Nanobody design against ribosome maturation factor RimM

The target was RimM from Eubacteriales: MQKQFLEAGKIVNTHGVTGDIKVQSWCDSPEVLTDFDTLYLSPSEPVQVKKAYVHKGCVIMHLDGVDTCEAAEALRNRILYLNREDIDLPEDLVFIQDMIGLTVYDERTESVIGTLKEVLTTNPAHDMYVIRREGASDALIPACDPFLVSVDLEAGRLTVRTIEGLIE

The starting nanobody (VHH), numbered sequentially along the chain, was: QVQLQESGGGLVQAGGSLRLSCAASGRTSWINAIAWFRQTPGKEREFVAAINWSDGSTLYADSVKGRLTISRGNAKNTVSLQMNVLKPDDTAVYYCAARLREYVGGFPYWGQGTQVTVSS

Backbone model:
Amino acid sequence: MQKQFLEAGKIVNTHGVTGDIKVQSWCDSPEVLTDFDTLYLSPSEPVQVKKAYVHKGCVIMHLDGVDTCEAAEALRNRILYLNREDIDLPEDLVFIQDMIGLTVYDERTESVIGTLKEVLTTNPAHDMYVIRREGASDALIPACDPFLVSVDLEAGRLTVRTIEGLIE
Amino acid sequence: QVQLQESGGGLVQAGGSLRLSCAASGRTSWINAIAWFRQTPGKEREFVAAINWSDGSTLYADSVKGRLTISRGNAKNTVSLQMNVLKPDDTAVYYCAARLREYVGGFPYWGQGTQVTVSS
């Protein structure tokens, strides 16, 4: 089940004296946050981003109406959210955040083999799924043909097709 | 959105060299990796090489190891494919493609392709 608003980062400090804030981004990609004109403090609380840039692994932002150090400090520890409607990406793409925790079903063995723990994106050609298994070590499955069959976010299922020897 | 534009294709004699370039524009902060693929008529696209945008790590298809080198280009948001000791079998349309950060999926963005022809 997809949430309309995605956690984008956390306001962890003030920056400077004119109301800038320091944001710790949602995962490993702080640059993504610099592409949005509007973020949200809650579903009913949009805020306009006047300036955003990456500095030392965090995002420094100036929000409209947050023009003093005191106003910025009042936002400390608040979560900033993205609205999915503001994301203009191809329909086939799935956010990693939405995939974590999916039940992993293997077509070859006709069984659930675990849950998706992590997606590794360090290989430039394809991702790797890290699957937490009960009573066994994590399994690694390439996120490409022929191993990836389908992702069904509504059902909470990631379907793969292993071959003998792929896991273990 | 990310837009990709290839350049540097052309006709070259066997044993020669060619340098392809891929320029990325648009939401380039979202790029995780750039790859080159190639396709000959009647065949499926073939992976050639890829480079991770953040750490510069590379991966090559076995058929091109030692002859082709992928690297970040001199210009911002560019990637180069240096092609040496070219063979007639390297004749193909070469495409660059981009993967995005924070998403799982293949390569959603592709350039229009540039023709490389290697004459014997």

All structures and binding outcomes described here were computed rather than measured.

Round 1. The W30V/N52I/L100I variant was predicted to bind worse than the starting design, which remained the reference. In CDR1, W30 had rested against target V32, F36 and L89 and hydrogen-bonded to D35. Binder N52 had bonded to the backbone of target T122, and binder L100 had touched target L89. The variant could not be placed reliably, but valine lacks both the reach and the hydrogen-bond donor of tryptophan, a plausible part of the loss.

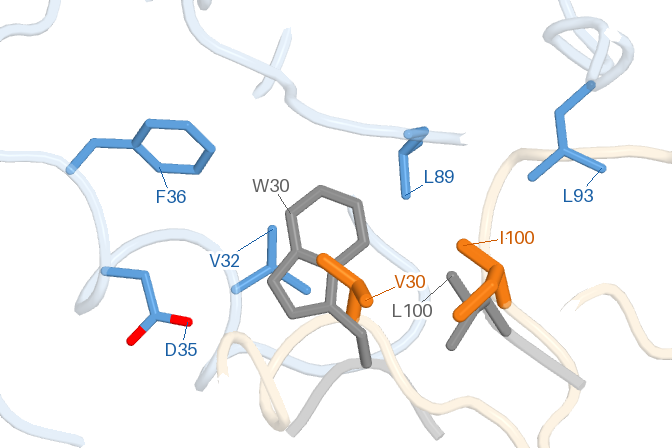
W30V and L100I beside target V32, D35, F36 and L89, with old side chains gray, new ones orange and target residues blue. In every panel, a dashed line is a polar contact in that particular model; the text counts only contacts that most of the models share.

Round 2. Where N52G/R99P/L100Q was made, predicted affinity slipped. R99, in CDR3, had formed a salt bridge with target D127 and hydrogen bonds to the backbone of N123 and P124. Proline could supply neither, while glycine removed the side chain that had reached target T122 and glutamine replaced a nonpolar partner of target L89. With no dependable pose, these possible costs could not be separated.

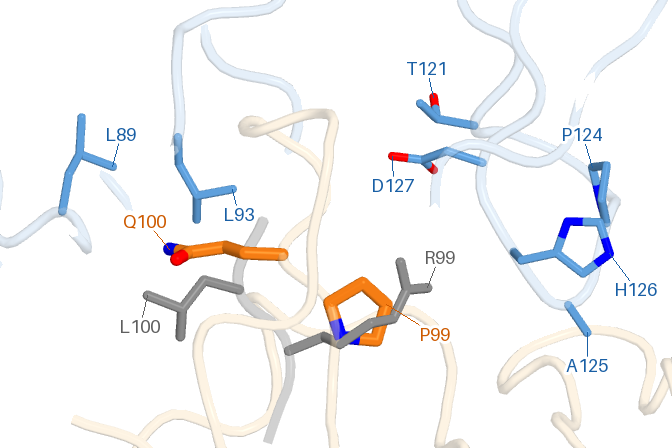
R99P and L100Q with target L89, P124, H126 and D127.

Round 3. Following T58D/Y103F, the modelled complex was more stable, and this variant became the reference. Binder F103 lay against target L89, L93, V94 and F95 just as the tyrosine had, and binder position 58 only grazed target P124 before and after. Dropping a hydroxyl may have suited that hydrophobic patch, but the unchanged contacts did not show which mutation helped.

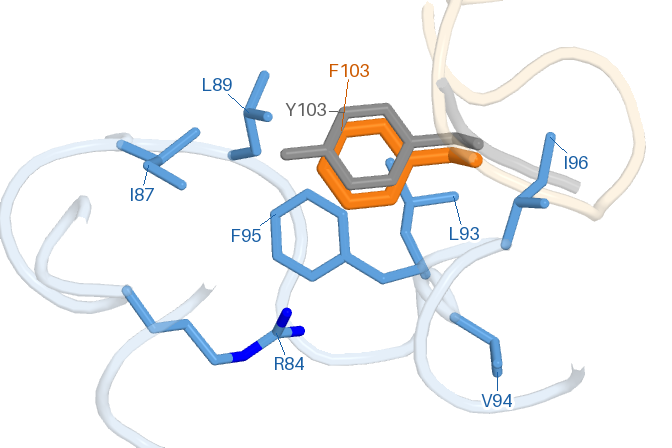
Y103F among target L89, L93, V94 and F95.

Round 4. With N32G/N52T, the complex was predicted to hold about as well as before, and the reference was kept. The binder's asparagines gave up their hydrogen bonds to the backbone of target T121 and T122, and binder L100 left target L89. In exchange, binder T52 met target P124, binder P108 met target P90, and binder R101 and E102 bonded to target S29. Gains and losses may have roughly cancelled.

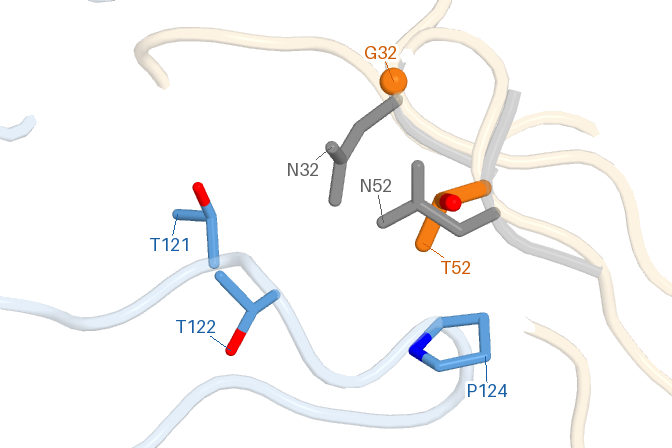
N32G and N52T near target T121, T122 and P124.

Round 5. The N52D/P108F variant was expected to bind worse than the reference. Binder D52 lost the hydrogen bond to the target T122 backbone, perhaps because aspartate lacks the donor group of asparagine. Binder F108 leaned on target L93 as proline had, so the larger ring found no new partner. An added contact between binder R99 and target P124 was evidently not enough to compensate.

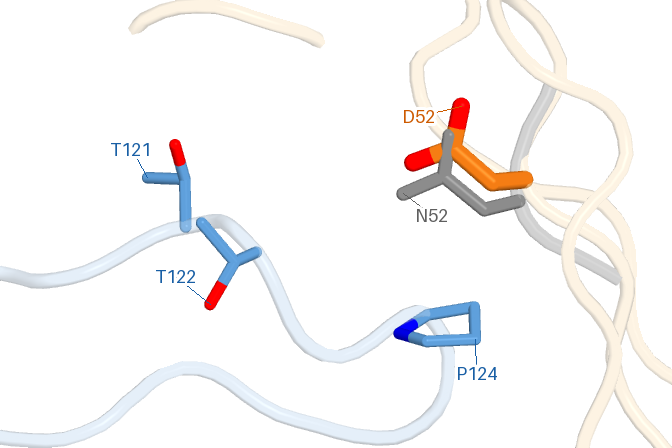
N52D beside target T121, T122 and P124.

Round 6. Where S57A/F103N was introduced, computed affinity fell sharply, and no reliable pose emerged. Binder S57 had only brushed target T122 and P124, whereas binder F103 had nestled among target L89, L93, V94 and F95. Putting a small polar amide in place of a ring on that hydrophobic surface was the likelier cause, although it was not tested alone.

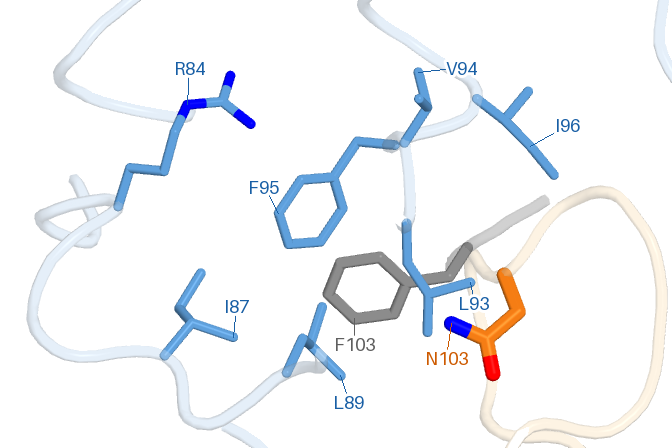
F103N with target I87, L89, L93 and F95.

Round 7. Following N52D/V104L, the complex was predicted to be far less stable, and its geometry was uncertain. Binder V104 had paired its backbone with target V94 and fitted its side chain against target I96, M99 and Y129. Since N52D had accompanied a smaller loss in round 5, suspicion fell on leucine, which may have been too long to fit there.

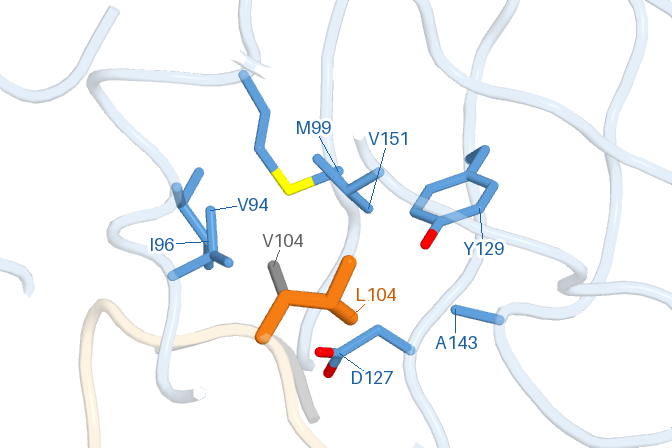
V104L among target V94, I96, M99 and Y129.

Round 8. Owing to N52E/R99Y/F103Y, the modelled complex weakened greatly, leaving no trustworthy pose. F103Y merely restored the starting residue, which had fitted the same target patch, so the other mutations seemed more suspect. Tyrosine at binder position 99 could not keep the salt bridge to target D127, and glutamate at 52 could not donate a hydrogen bond to the target T122 backbone.

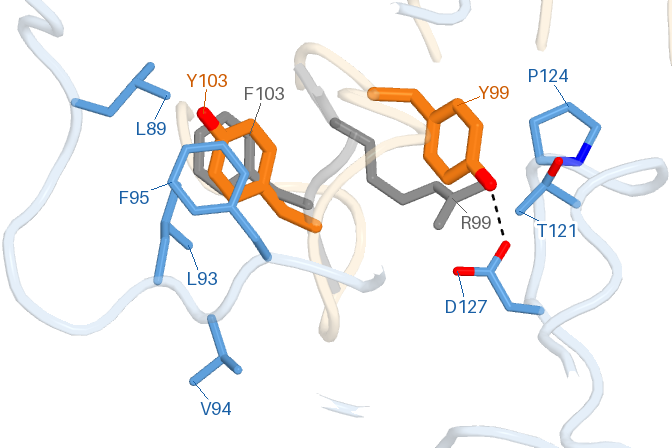
F103Y and R99Y with target L89, F95, P124 and D127.

Round 9. The E102I/V104T variant was predicted to bind better and became the reference. Binder T104 kept valine's backbone pairing with target V94 and its packing against I96, M99 and Y129, while adding hydrogen bonds to target D127 and Y129. Binder I102 lost a bond to the target D28 backbone but stayed against target C27 and F95, still backbone-paired with I96. Elsewhere, binder R101 bonded to target S29, binder P108 reached target P90, and binder L100 left target L89. A hydroxyl on a valine-sized side chain was an attractive explanation, though removing a negative charge near the acidic target D28 may also have helped.

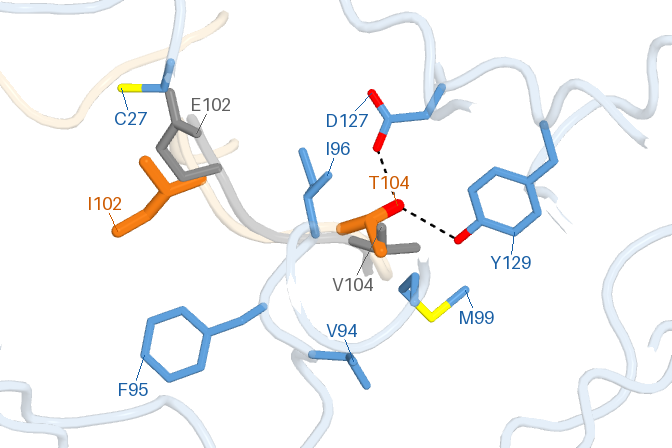
E102I and V104T with target C27, F95, I96, D127 and Y129.

Round 10. Where I51Q/P108T was made, predicted affinity dropped steeply. The contacts did not explain it: binder position 51 still only skimmed target P124, T108 retained proline's contacts with target P90 and L93, and binder W30, N52 and L59 even gained packing. Position 51 usually faces into a nanobody's core, so a polar residue might have unsettled CDR2, but that was conjecture.

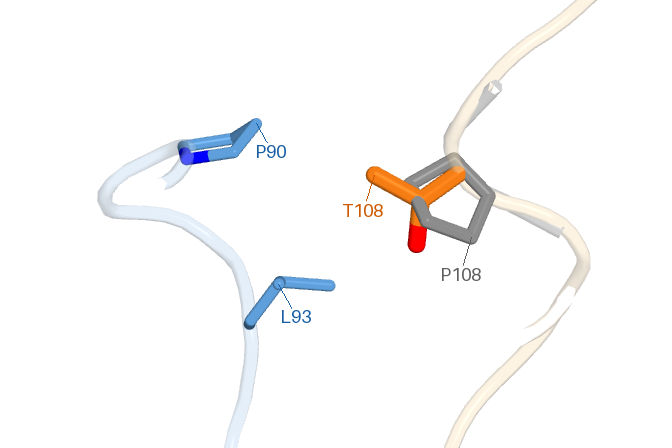
P108T beside target P90 and L93.

Round 11. Following S29G/R99K/P108A, the computed complex was more stable, and all three mutations entered the reference. Binder K99 preserved the salt bridge to target D127, bonded to the T121 backbone and lay against P124, replacing arginine's bonds to the N123 and P124 backbone. Binder G29 lost serine's hydrogen bond to target D35, and A108 kept target P90 but released L93. Lysine may have fitted this target loop better, although the contacts alone did not account for the gain.

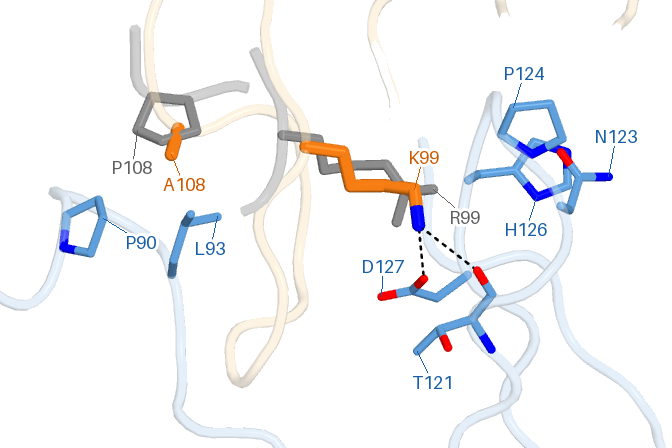
R99K and P108A with target P90, L93, T121, P124 and D127.

Round 12. Owing to N32L/A50S, the predicted complex weakened. Binder L32 still touched target T121 but could not hydrogen-bond to its backbone, and binder S50 kept target P124 while losing A125. Binder K99 also lost its hold on target T121 and P124. Because the N32 bond had been lost without a net penalty in round 4, leucine's bulk or serine's polarity on a nonpolar patch may have mattered more.

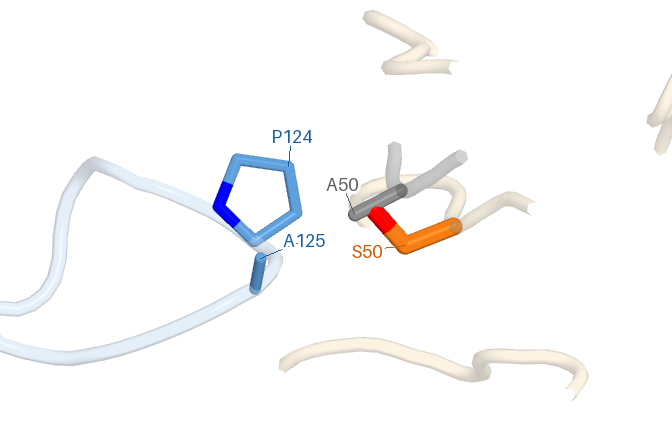
A50S beside target P124 and A125.

Round 13. The K99L/F103V variant was modelled as binding worse than the reference. Binder L99 rested against target H126, without the salt bridge to D127 or the bond to the T121 backbone. Binder V103 kept target L89 and F95 and picked up V94, but no longer reached I87, P90 or L93. Both the lost charge and the smaller hydrophobic side chain plausibly contributed.

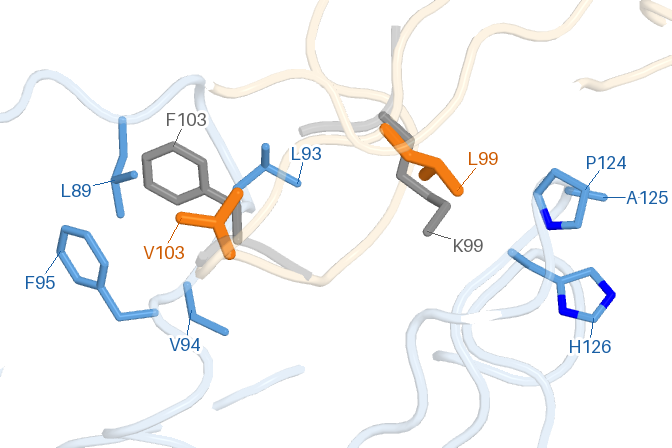
K99L and F103V with target L89, V94, F95 and H126.

Round 14. Where R101M/I102W/T104P was introduced, expected affinity fell a long way, and the binder could not be positioned with confidence. Proline at binder position 104 had no backbone NH to offer target V94 and no hydroxyl for D127 and Y129. Tryptophan may have crowded the space that binder I102 had filled against target C27, I87 and F95. Methionine also removed a positive charge beside target D28.

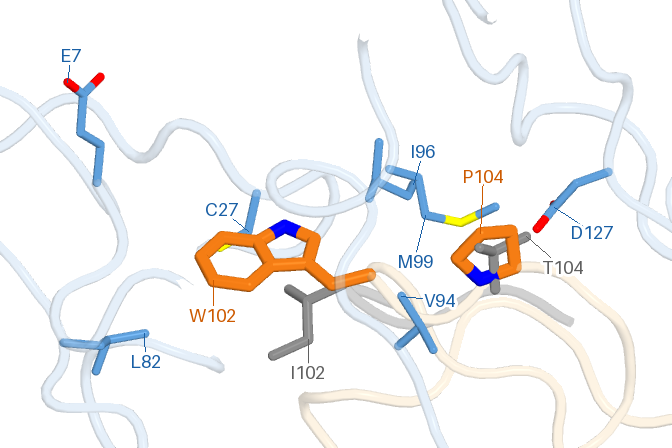
I102W and T104P with target C27, V94, I96 and D127.

Round 15. Following I102L/T104L, the modelled complex was far less stable, even though backbone pairing with target I96 and V94 survived. Binder L102 shifted from target C27, I87 and F95 to W26. Binder L104 lost the hydrogen bonds to target D127 and Y129 and the packing against I96. Binder F103 and A108 also left target P90, and K99 lost its bond to target T121. Together with round 7, this suggested that leucine fitted position 104 poorly, though it was never isolated.

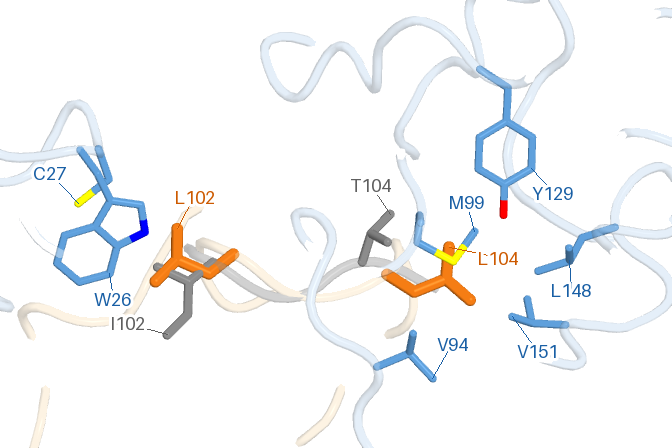
I102L and T104L with target W26, C27, V94, M99 and Y129.

The best design was the reference from round 11, which carried S29G/T58D/R99K/E102I/Y103F/V104T/P108A and was predicted to bind far better than the start, with a confidently modelled interface. Its sequence was: QVQLQESGGGLVQAGGSLRLSCAASGRTGWINAIAWFRQTPGKEREFVAAINWSDGSDLYADSVKGRLTISRGNAKNTVSLQMNVLKPDDTAVYYCAAKLRIFTGGFAYWGQGTQVTVSS

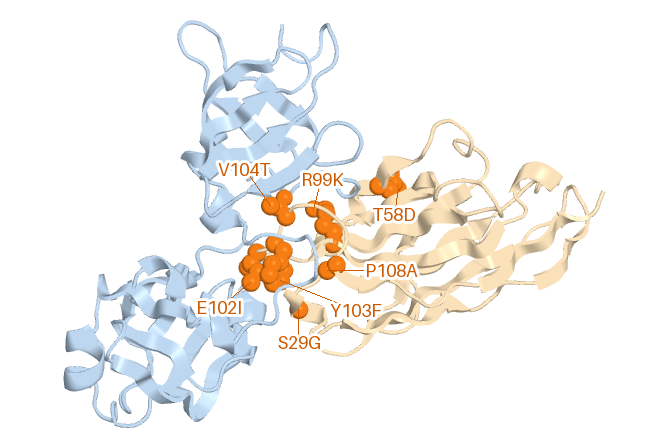
The whole final complex, with the target pale blue, the binder pale orange and side chains that differ from the start as orange spheres.

The predictions favored an interface carried mainly by CDR3, with the backbone of binder positions 102 and 104 paired to target I96 and V94. Along that stretch they preferred isoleucine at 102, phenylalanine at 103 for the hydrophobic patch around target L89, L93 and F95, and a compact threonine at 104 to bond with target D127 and Y129. They also favored a positive residue at binder position 99, lysine in the best design, opposite target D127. Support came from binder W30 against target V32, D35 and F36, and from nonpolar binder A33, F47, A50 and F107 around target P124 and A125.

The predictions disfavored variants with an uncharged residue at binder position 99, a small or nonaromatic one at 103, leucine or proline at 104, or an acid at 52, as well as the I51Q/P108T pair. Every round combined mutations, so these preferences remained inferences about individual positions.